# Reading the interface between a minibinder and a TetR-family regulator

The target is a TetR-family transcriptional regulator from Marinobacterium, possibly a single domain of it, and the binder is an 80-residue helical miniprotein. All structures and binding effects described here are computed predictions, and none is a laboratory measurement.

Target sequence: MYQQAFAGFVQRMATATSAALDVSESPDVALVNFFHAIMDIYFDEDSAVGCFVFCTTVAETGNHPEFQNALHAVIEKLDAALSEYFQNAQHANLIRAESDVQALATLTQGLLQHIAIRARAGDSKEELLKRVKSGLSAILDHHCSNSLGNCE

Starting binder: SPSSERRIIRFIGQLIYMIINQLRIAVGEDDPESAEELRKLLDELERVINDDSLSDEEKKEKLRSIMRKTVRVIRKYLRN

Structure prediction before any mutation:
């Protein structure tokens, strides 16, 4: 009952927000905005680092395998959101039809986790944003049909 | 854009909710006090996500506060 009530809530929230990102902007702008909002909430000096870093640390400690489900759920939700975005962008002709949507989602997730590690290491928000922009530029290279706002 | 940021903030709130819920389940019967603290944080988070009167900045600050509290609960649990 208690677990079922929480599962119901999570399901309703997932279906109520069909897309975290939309295709009204170029992929580079949309993804920079996405990373910036995550950094603004998750990577501030007090505790945002704790949320992402905690999930990574829990998986690495090995002493608490029960926390592995939390990490897996976070990664899968992020993968699903990024995959959905890249599929939508491809359907809107912002991403080439030949591009591997899942690979783009995986690389973008990898960049997000790399940024989380650097934030824990003490990199400033300015340095993190710079790496986000260059990393996304590299990921999107040759995949965007129209890279408005992307310097490449 | 402002509407894009609001949708992203909502997604981040959902992500935080999922994290806290999984942590609550994981600490569950092992530490009922910590599980209850996490449950209260889930209730607070749901109110924040669903409160359309809050500005984006107010939502972000409330989400940061919830995350700080969550980290404190889990650090306490892990020291046991």
């Amino acid at each position: 009952m208690y677990q079922q009530a929480f599962a119901g809530f999570v399901q309703r929230m997932a279906t109520a927000t069909s897309a975290a990102l939309d295709v009204s902007e170029s992929p580079d702008v949309a993804l920079v905005n996405f990373f910036h909002a995550i950094m603004d909430i998750y990577f501030d000096e007090d505790s945002a680092v704790g949320c992402f870093v905690f999930c990574t640390t829990v998986a690495e400690t090995g002493n608490h395998p029960e926390f592995q489900n939390a990490l897996h759920a976070v990664i899968e939700k992020l993968d699903a959101a990024l995959s959905e975005y890249f599929q939508n962008a491809q359907h809107a002709n912002l991403i080439r039809a030949e591009s591997d949507v899942q690979a783009l989602a995986t690389l973008t997730q990898g960049l997000l986790q790399h940024i989380a590690i650097r934030a824990r290491a003490g990199d400033s928000k300015e340095e993190l944003l710079k790496r986000v922009k260059s990393g996304l530029s590299a990921i999107l290279d040759h995949h965007c049909s129209n890279s408005l706002g992307n310097c490449e | 854009s402002p509407s894009s940021e609001r949708r992203i903030i909502r997604f981040i709130g959902q992500l935080i909710y999922m994290i806290i819920n999984q942590l609550r389940i994981a600490v569950g019967e092992d530490d009922p006090e910590s599980a209850e603290e996490l449950r209260k944080l889930l209730d607070e988070l749901e109110r924040v996500i669903n409160d359309d009167s809050l500005s984006d900045e107010e939502k972000k600050e409330k989400l940061r506060s919830i995350m700080r509290k969550t980290v404190r609960v889990i650090r306490k649990y892990l020291r046991n």

The binder's first helix lies along the target. Its Ile8, Phe11, Ile12 and Leu15 meet a largely nonpolar surface that includes the target's Phe34, Ala37, Ile38, Tyr42, Val74 and Leu78, and its Leu23 reaches the target's Phe67. The third helix brings Lys60, Arg64 and Arg68 up to the target's acidic Asp40, Asp44 and Asp46, while the second helix contributes few contacts.

Each design makes replacements in the parent sequence, meaning the best binder up to that point, and is compared with it.

## Design 1: R7I and L15Y

R7I with L15Y is predicted to strongly disfavor binding to the target. In the parent sequence, Arg7 forms a salt bridge with the target's Asp22, and Leu15 nestles among the target's Tyr42, Val74, Lys77 and Leu78. The variant has no reliable modelled placement. Isoleucine cannot keep the salt bridge and tyrosine may be too bulky for the leucine site, so either could be responsible.

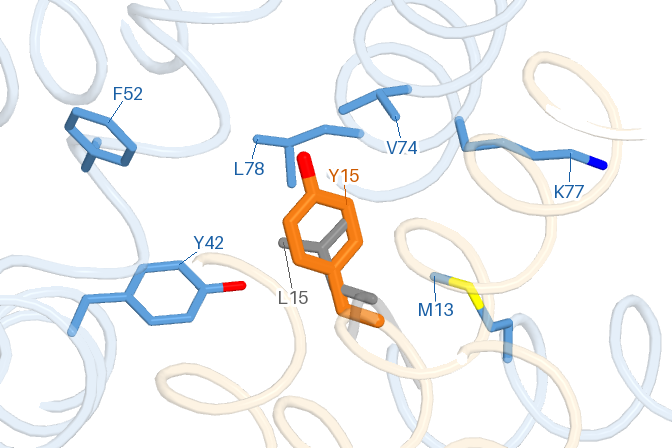
L15Y near the target's Tyr42, Val74, Lys77 and Leu78, with the old side chain gray, the new one orange and target residues blue. These views use one predicted model apiece and draw its polar contacts as dashes; the text follows the consensus of the predictions, so the two can differ.

## Design 2: R24A and R68H

With R24A and R68H, predicted binding stays put. Binder position 24 loses its contact with the target's Tyr2, and position 68 trades a salt bridge with the target's Asp46 for a hydrogen bond to Asp44. Neither arginine appears essential, though new contacts elsewhere may compensate. The parent sequence is kept.

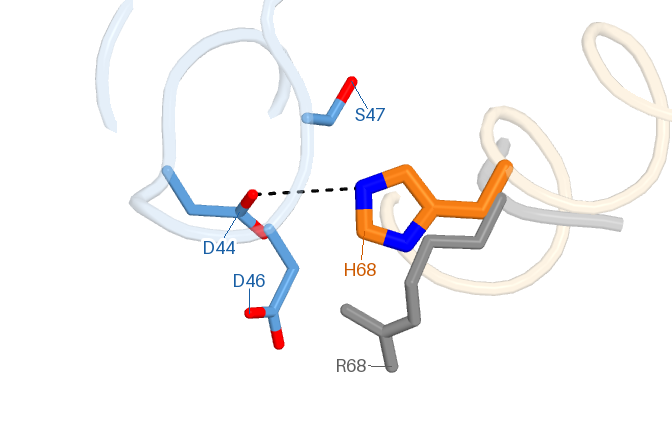
R68H beside the target's Asp44, Asp46 and Ser47.

## Design 3: Q14N and R68V

The computed affinity of the Q14N, R68V variant comes out behind that of the parent sequence. The binder's Gln14 hydrogen-bonds to the target's Thr17 and the backbone of Met13, whereas the shorter asparagine only rests against Met13. Val68 touches the target's Val49 but gives up the Asp46 salt bridge. The binder's Phe11 also loses touch with the target's Lys77 and Leu78. These losses may add up, but the replacements cannot be judged separately.

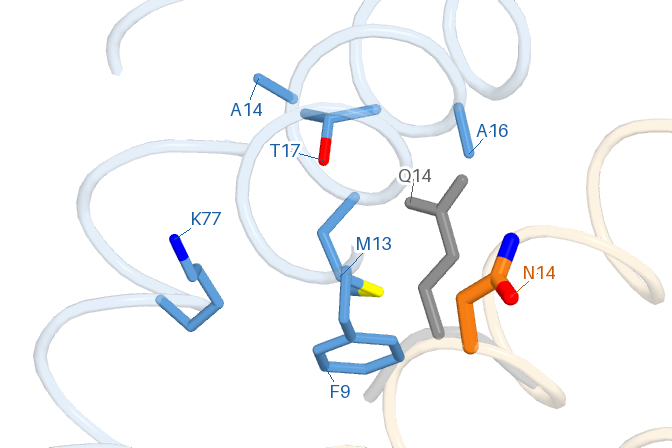
Q14N near the target's Met13 and Thr17.

## Design 4: R64I and L78Q

Together, R64I and L78Q are expected to disfavor binding. Isoleucine at binder position 64 still touches the target's Ile41 and Asp44, but loses arginine's salt bridges to Asp40 and Asp44 and its hydrogen bond to the Asp40 backbone. The binder's Leu78 lies against the target's His64 and Phe67, while the polar glutamine only grazes Phe67. Either loss could explain the decline.

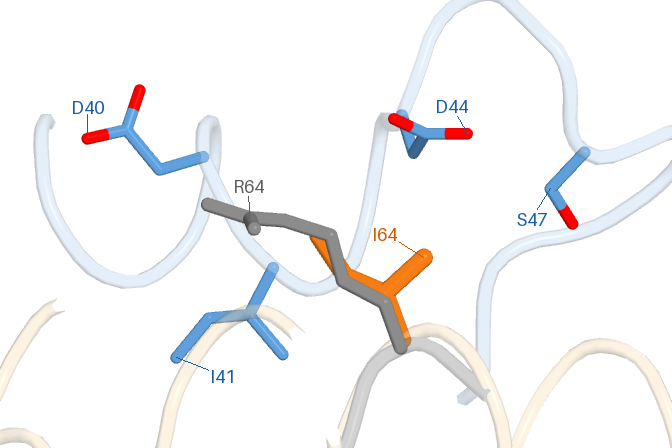
R64I beside the target's Asp40, Ile41 and Asp44.

## Design 5: Q14E and M18T

With Q14E and M18T, predicted binding goes up. Glu14 keeps contact with the target's Met13 but lacks glutamine's hydrogen bonds in this model. Thr18 touches only the target's Ala73, where methionine also reached Val74 and Lys77. These thinner contacts do not explain the gain, although a negative charge near the target's Lys77 may help. Both replacements enter the parent sequence.

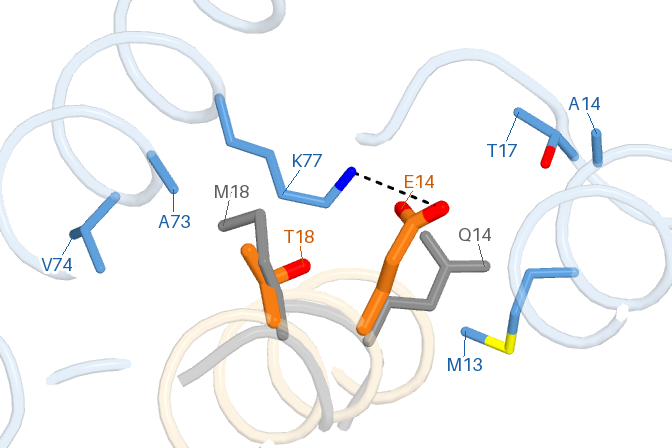
Q14E and M18T near the target's Met13, Thr17, Ala73 and Lys77.

## Design 6: V27A and E46R

The modelled affinity of the V27A, E46R variant comes out even with the parent sequence. The binder's Val27 only brushes the target's Phe67, so alanine has little to lose. Reversing the charge at binder position 46 removes a salt bridge to the target's Arg12 and a contact with Phe9, which suggests that these matter little. Neither replacement is kept.

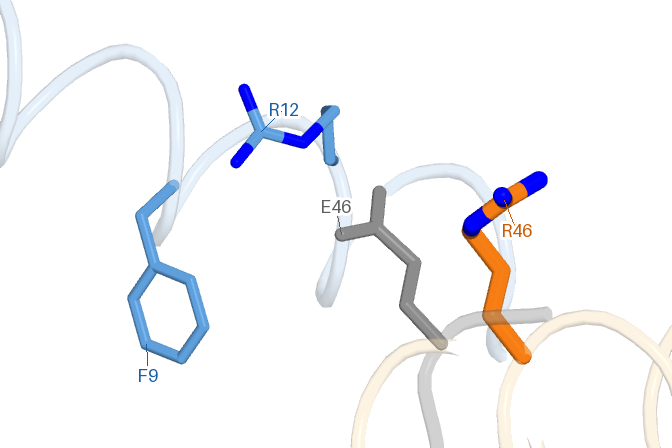
E46R near the target's Phe9 and Arg12.

## Design 7: I12L and L15K

I12L with L15K is predicted to weigh heavily against binding. In the parent sequence, Ile12 sits against the target's Ala37, Ile38 and Ile41, and Leu15 against its Val74, Lys77 and Leu78. The variant cannot be placed with confidence. Lysine's charge on a nonpolar patch is the likelier cause, but the altered branching at position 12 could contribute.

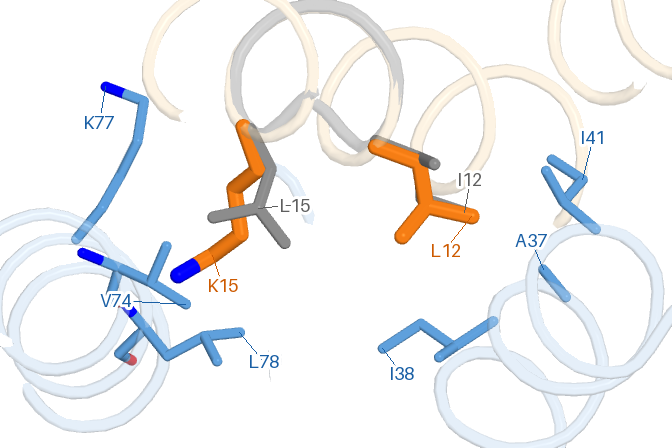
I12L and L15K laid onto the parent's pose, near the target's Ala37, Ile41, Val74 and Leu78.

## Design 8: L15R and E46P

With L15R and E46P, predicted binding drops sharply, and no dependable bound arrangement emerges. Arginine brings a large positive side chain to the leucine site beside the target's Val74, Leu78 and like-charged Lys77. Losing the salt bridge from the binder's Glu46 was tolerated in design 6, but proline can also distort the second helix, so both replacements remain suspects.

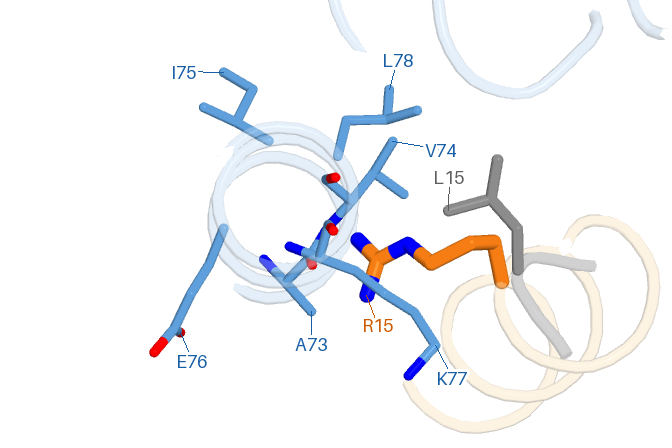
L15R laid onto the parent's pose, near the target's Val74, Lys77 and Leu78.

## Design 9: R10V and K60R

In computed affinity, the R10V, K60R variant finishes level with the parent sequence. Val10 rests against the target's Ala16, which arginine hardly reached. Arg60 preserves lysine's salt bridge with the target's Asp40 and its contact with Ile41, as suits an exchange of long, positive side chains. The parent sequence stands.

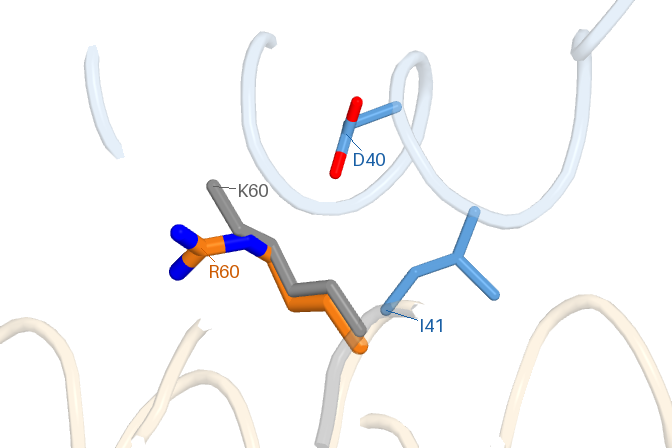
K60R beside the target's Asp40 and Ile41.

## Design 10: V27L and K60D

V27L with K60D has a neutral influence on predicted binding. The larger Leu27 makes fuller contact with the target's Phe67, while Asp60 loses both the salt bridge to the target's Asp40 and the contact with Ile41. A gain may be offsetting a loss, or both positions may simply be permissive. Neither replacement is carried forward.

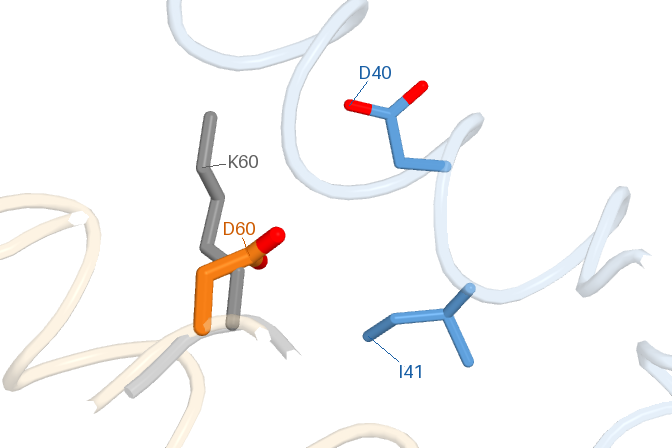
K60D near the target's Asp40 and Ile41.

## Design 11: F11R

With F11R, predicted binding falls steeply. The binder's Phe11 spans the target's Ala20, Phe34, Lys77, Leu78 and Ala81, and arginine retains only Ala20. The binder's Leu15 and Thr18 also lose their contacts with the target's Val74 and Ala73, respectively. This single replacement suggests that the broad, nonpolar ring anchors the helix in a way a charged chain cannot.

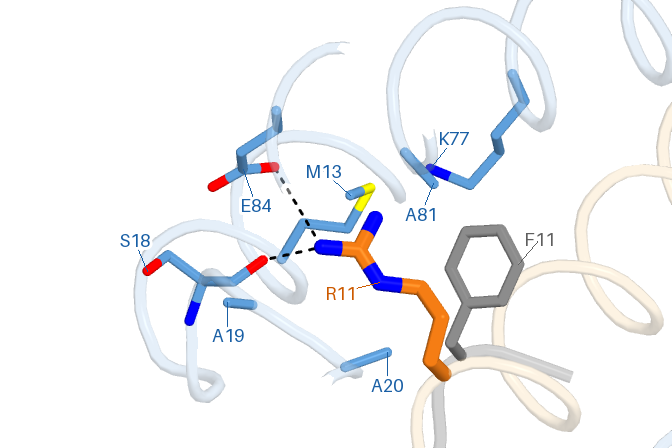
F11R near the target's Ala20, Lys77 and Ala81.

## Design 12: R7N and F11D

The expected affinity of the R7N, F11D variant comes out far behind the parent sequence, and its position on the target is uncertain. Asparagine cannot reproduce Arg7's salt bridge with the target's Asp22, and aspartate puts a small, charged group where the ring met the target's Phe34 and Leu78. The result fits a need for nonpolar bulk at position 11, though R7N may share the blame.

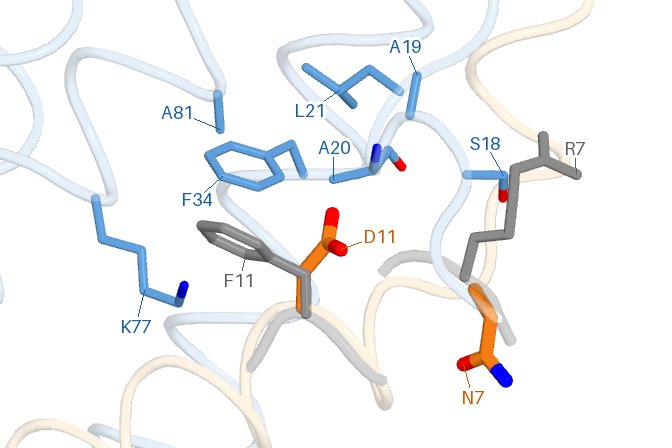
F11D and R7N laid onto the parent's pose, near the target's Ala19, Ala20 and Phe34.

## Design 13: L23R and E46L

L23R with E46L is predicted to strongly disfavor binding, leaving no trustworthy model of the complex. The binder's Leu23 normally lies against the target's Phe67, and its Glu46 pairs with the target's Arg12. Since that pairing seemed dispensable in design 6, the charge introduced beside Phe67 is the more plausible cause, although it is not tested alone.

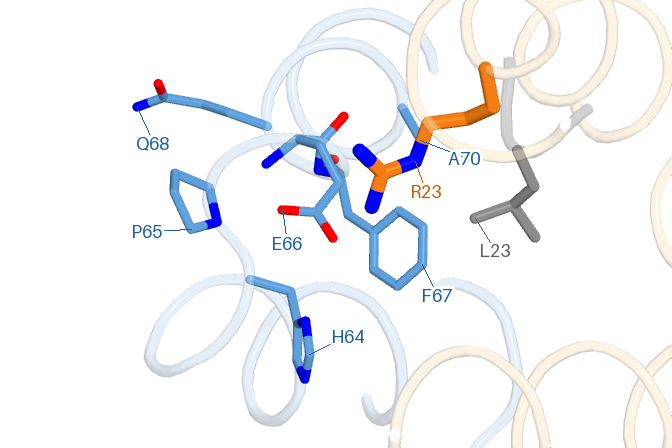
L23R laid onto the parent's pose, near the target's Glu66, Phe67 and Ala70.

## Design 14: I19L

With I19L, modelled binding goes up. Isoleucine touches the target's Val74, and leucine keeps that contact while adding Val53. The two side chains are equal in size, but leucine branches farther from the backbone, which probably lets it fill this nonpolar site better. It also tends to favor a helix. I19L joins the parent sequence.

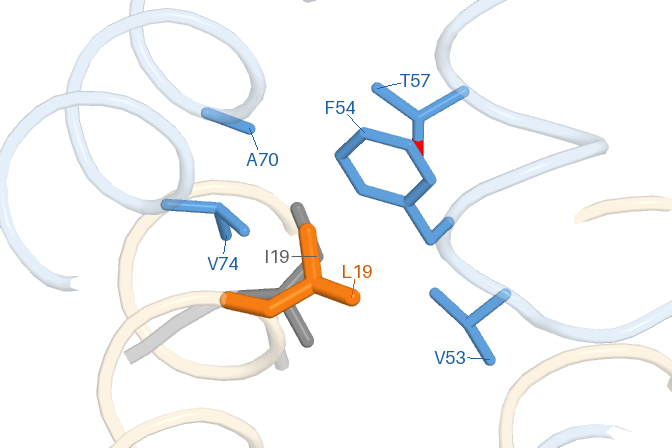
I19L near the target's Val53 and Val74.

## Design 15: L15K

The predicted affinity of the L15K variant falls far behind that of the parent sequence. Without leucine against the target's Val74, Lys77 and Leu78, the binder finds no convincing placement. This replacement alone could therefore account for design 7. Taken with the tyrosine and arginine variants, it suggests that the site prefers a nonpolar side chain of moderate size.

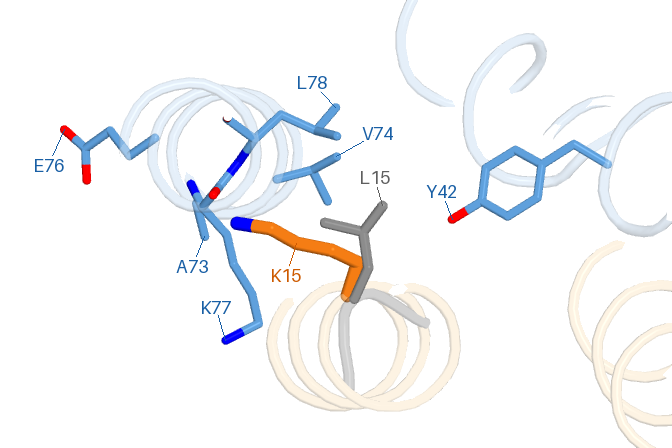
L15K laid onto the parent's pose, near the target's Tyr42, Val74, Lys77 and Leu78.

## Design 16: Y17F

Y17F is expected to have a neutral influence on binding. The binder's ring still meets the target's Phe9 and Met13, and exchanges Phe6 for Val10. Tyrosine's hydroxyl makes no hydrogen bond to the target, which may be why its removal matters little. The parent sequence keeps tyrosine.

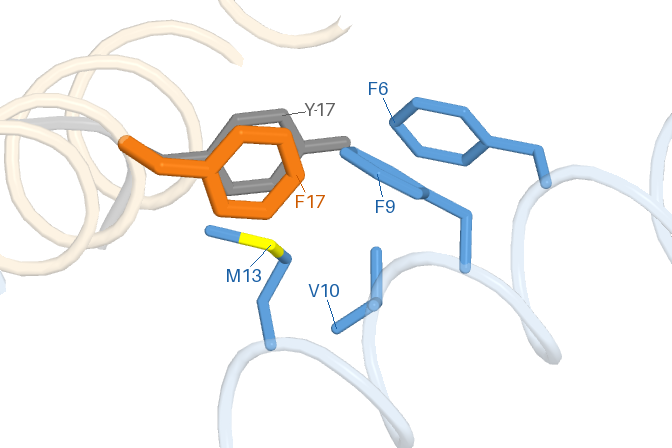
Y17F among the target's Phe6, Phe9, Val10 and Met13.

## Design 17: M67N and V71G

With M67N and V71G, computed binding rises. Asn67 keeps methionine's contact with the target's Tyr42 but loses Val53. Gly71 only skims the target's Phe52 and Val53, where valine lay against both and Cys51. Smaller residues might let the third helix settle more comfortably, but the contacts do not show why the pair helps. Both are carried forward.

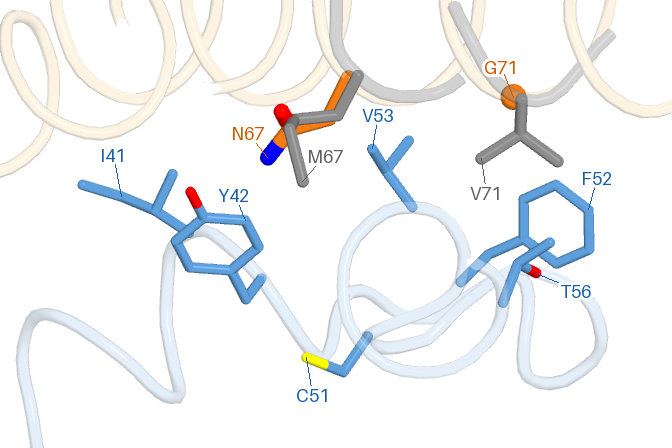
M67N and V71G near the target's Tyr42, Cys51, Phe52 and Val53.

## Design 18: I12K

The modelled affinity of the I12K variant comes out far behind the parent sequence. Isoleucine contacts the target's Ala37, Ile38, Ile41 and Tyr42. Lysine keeps only Ala37 of these and forms a salt bridge with the target's Asp40. The binder shifts, and its Ile8 loses the target's Leu21 and Phe34. The new charge pair apparently cannot repay the lost nonpolar fit.

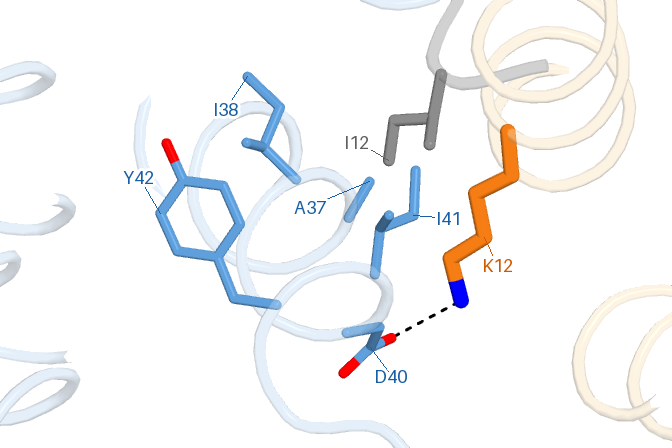
I12K near the target's Ala37, Ile38, Asp40, Ile41 and Tyr42.

## The resulting binder

The best overall is design 17, which carries Q14E, M18T, I19L, M67N and V71G. It is predicted to bind far better than the starting design, with a confidently modelled interface. In this model its Glu14 forms a salt bridge with the target's Lys77 and a hydrogen bond to Thr17, a possible clue to the gain in design 5.

Final binder: SPSSERRIIRFIGELIYTLINQLRIAVGEDDPESAEELRKLLDELERVINDDSLSDEEKKEKLRSINRKTGRVIRKYLRN

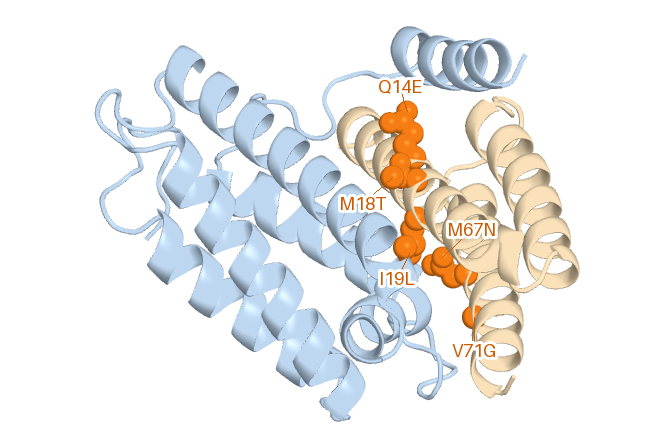
The whole final complex, with the target pale blue, the binder pale orange and side chains that differ from the start as orange spheres.

## What this target wants from a binder

The predictions favor a nonpolar face on the binder's first helix. Phe11 supplies a ring against the target's Phe34 and Leu78, Ile12 fits against Ile38 and Ile41, and Leu15 against Val74 and Leu78. Leucine at binder position 19 extends this face to the target's Val53. Single replacements support these positions, while the case for keeping Leu23, Arg7, Arg64 and Leu78 in the binder rests on paired changes.

The models also favor Glu14 with Thr18, and Asn67 with Gly71, each known only as a pair. Binder positions 10, 17, 24, 27 and 60 tolerate the changes tried, and the salt bridges from Glu46 and Arg68 appear optional.

Above all, the predictions argue against charged side chains at binder positions 11, 12 and 15, and probably 23, even where a new salt bridge can form.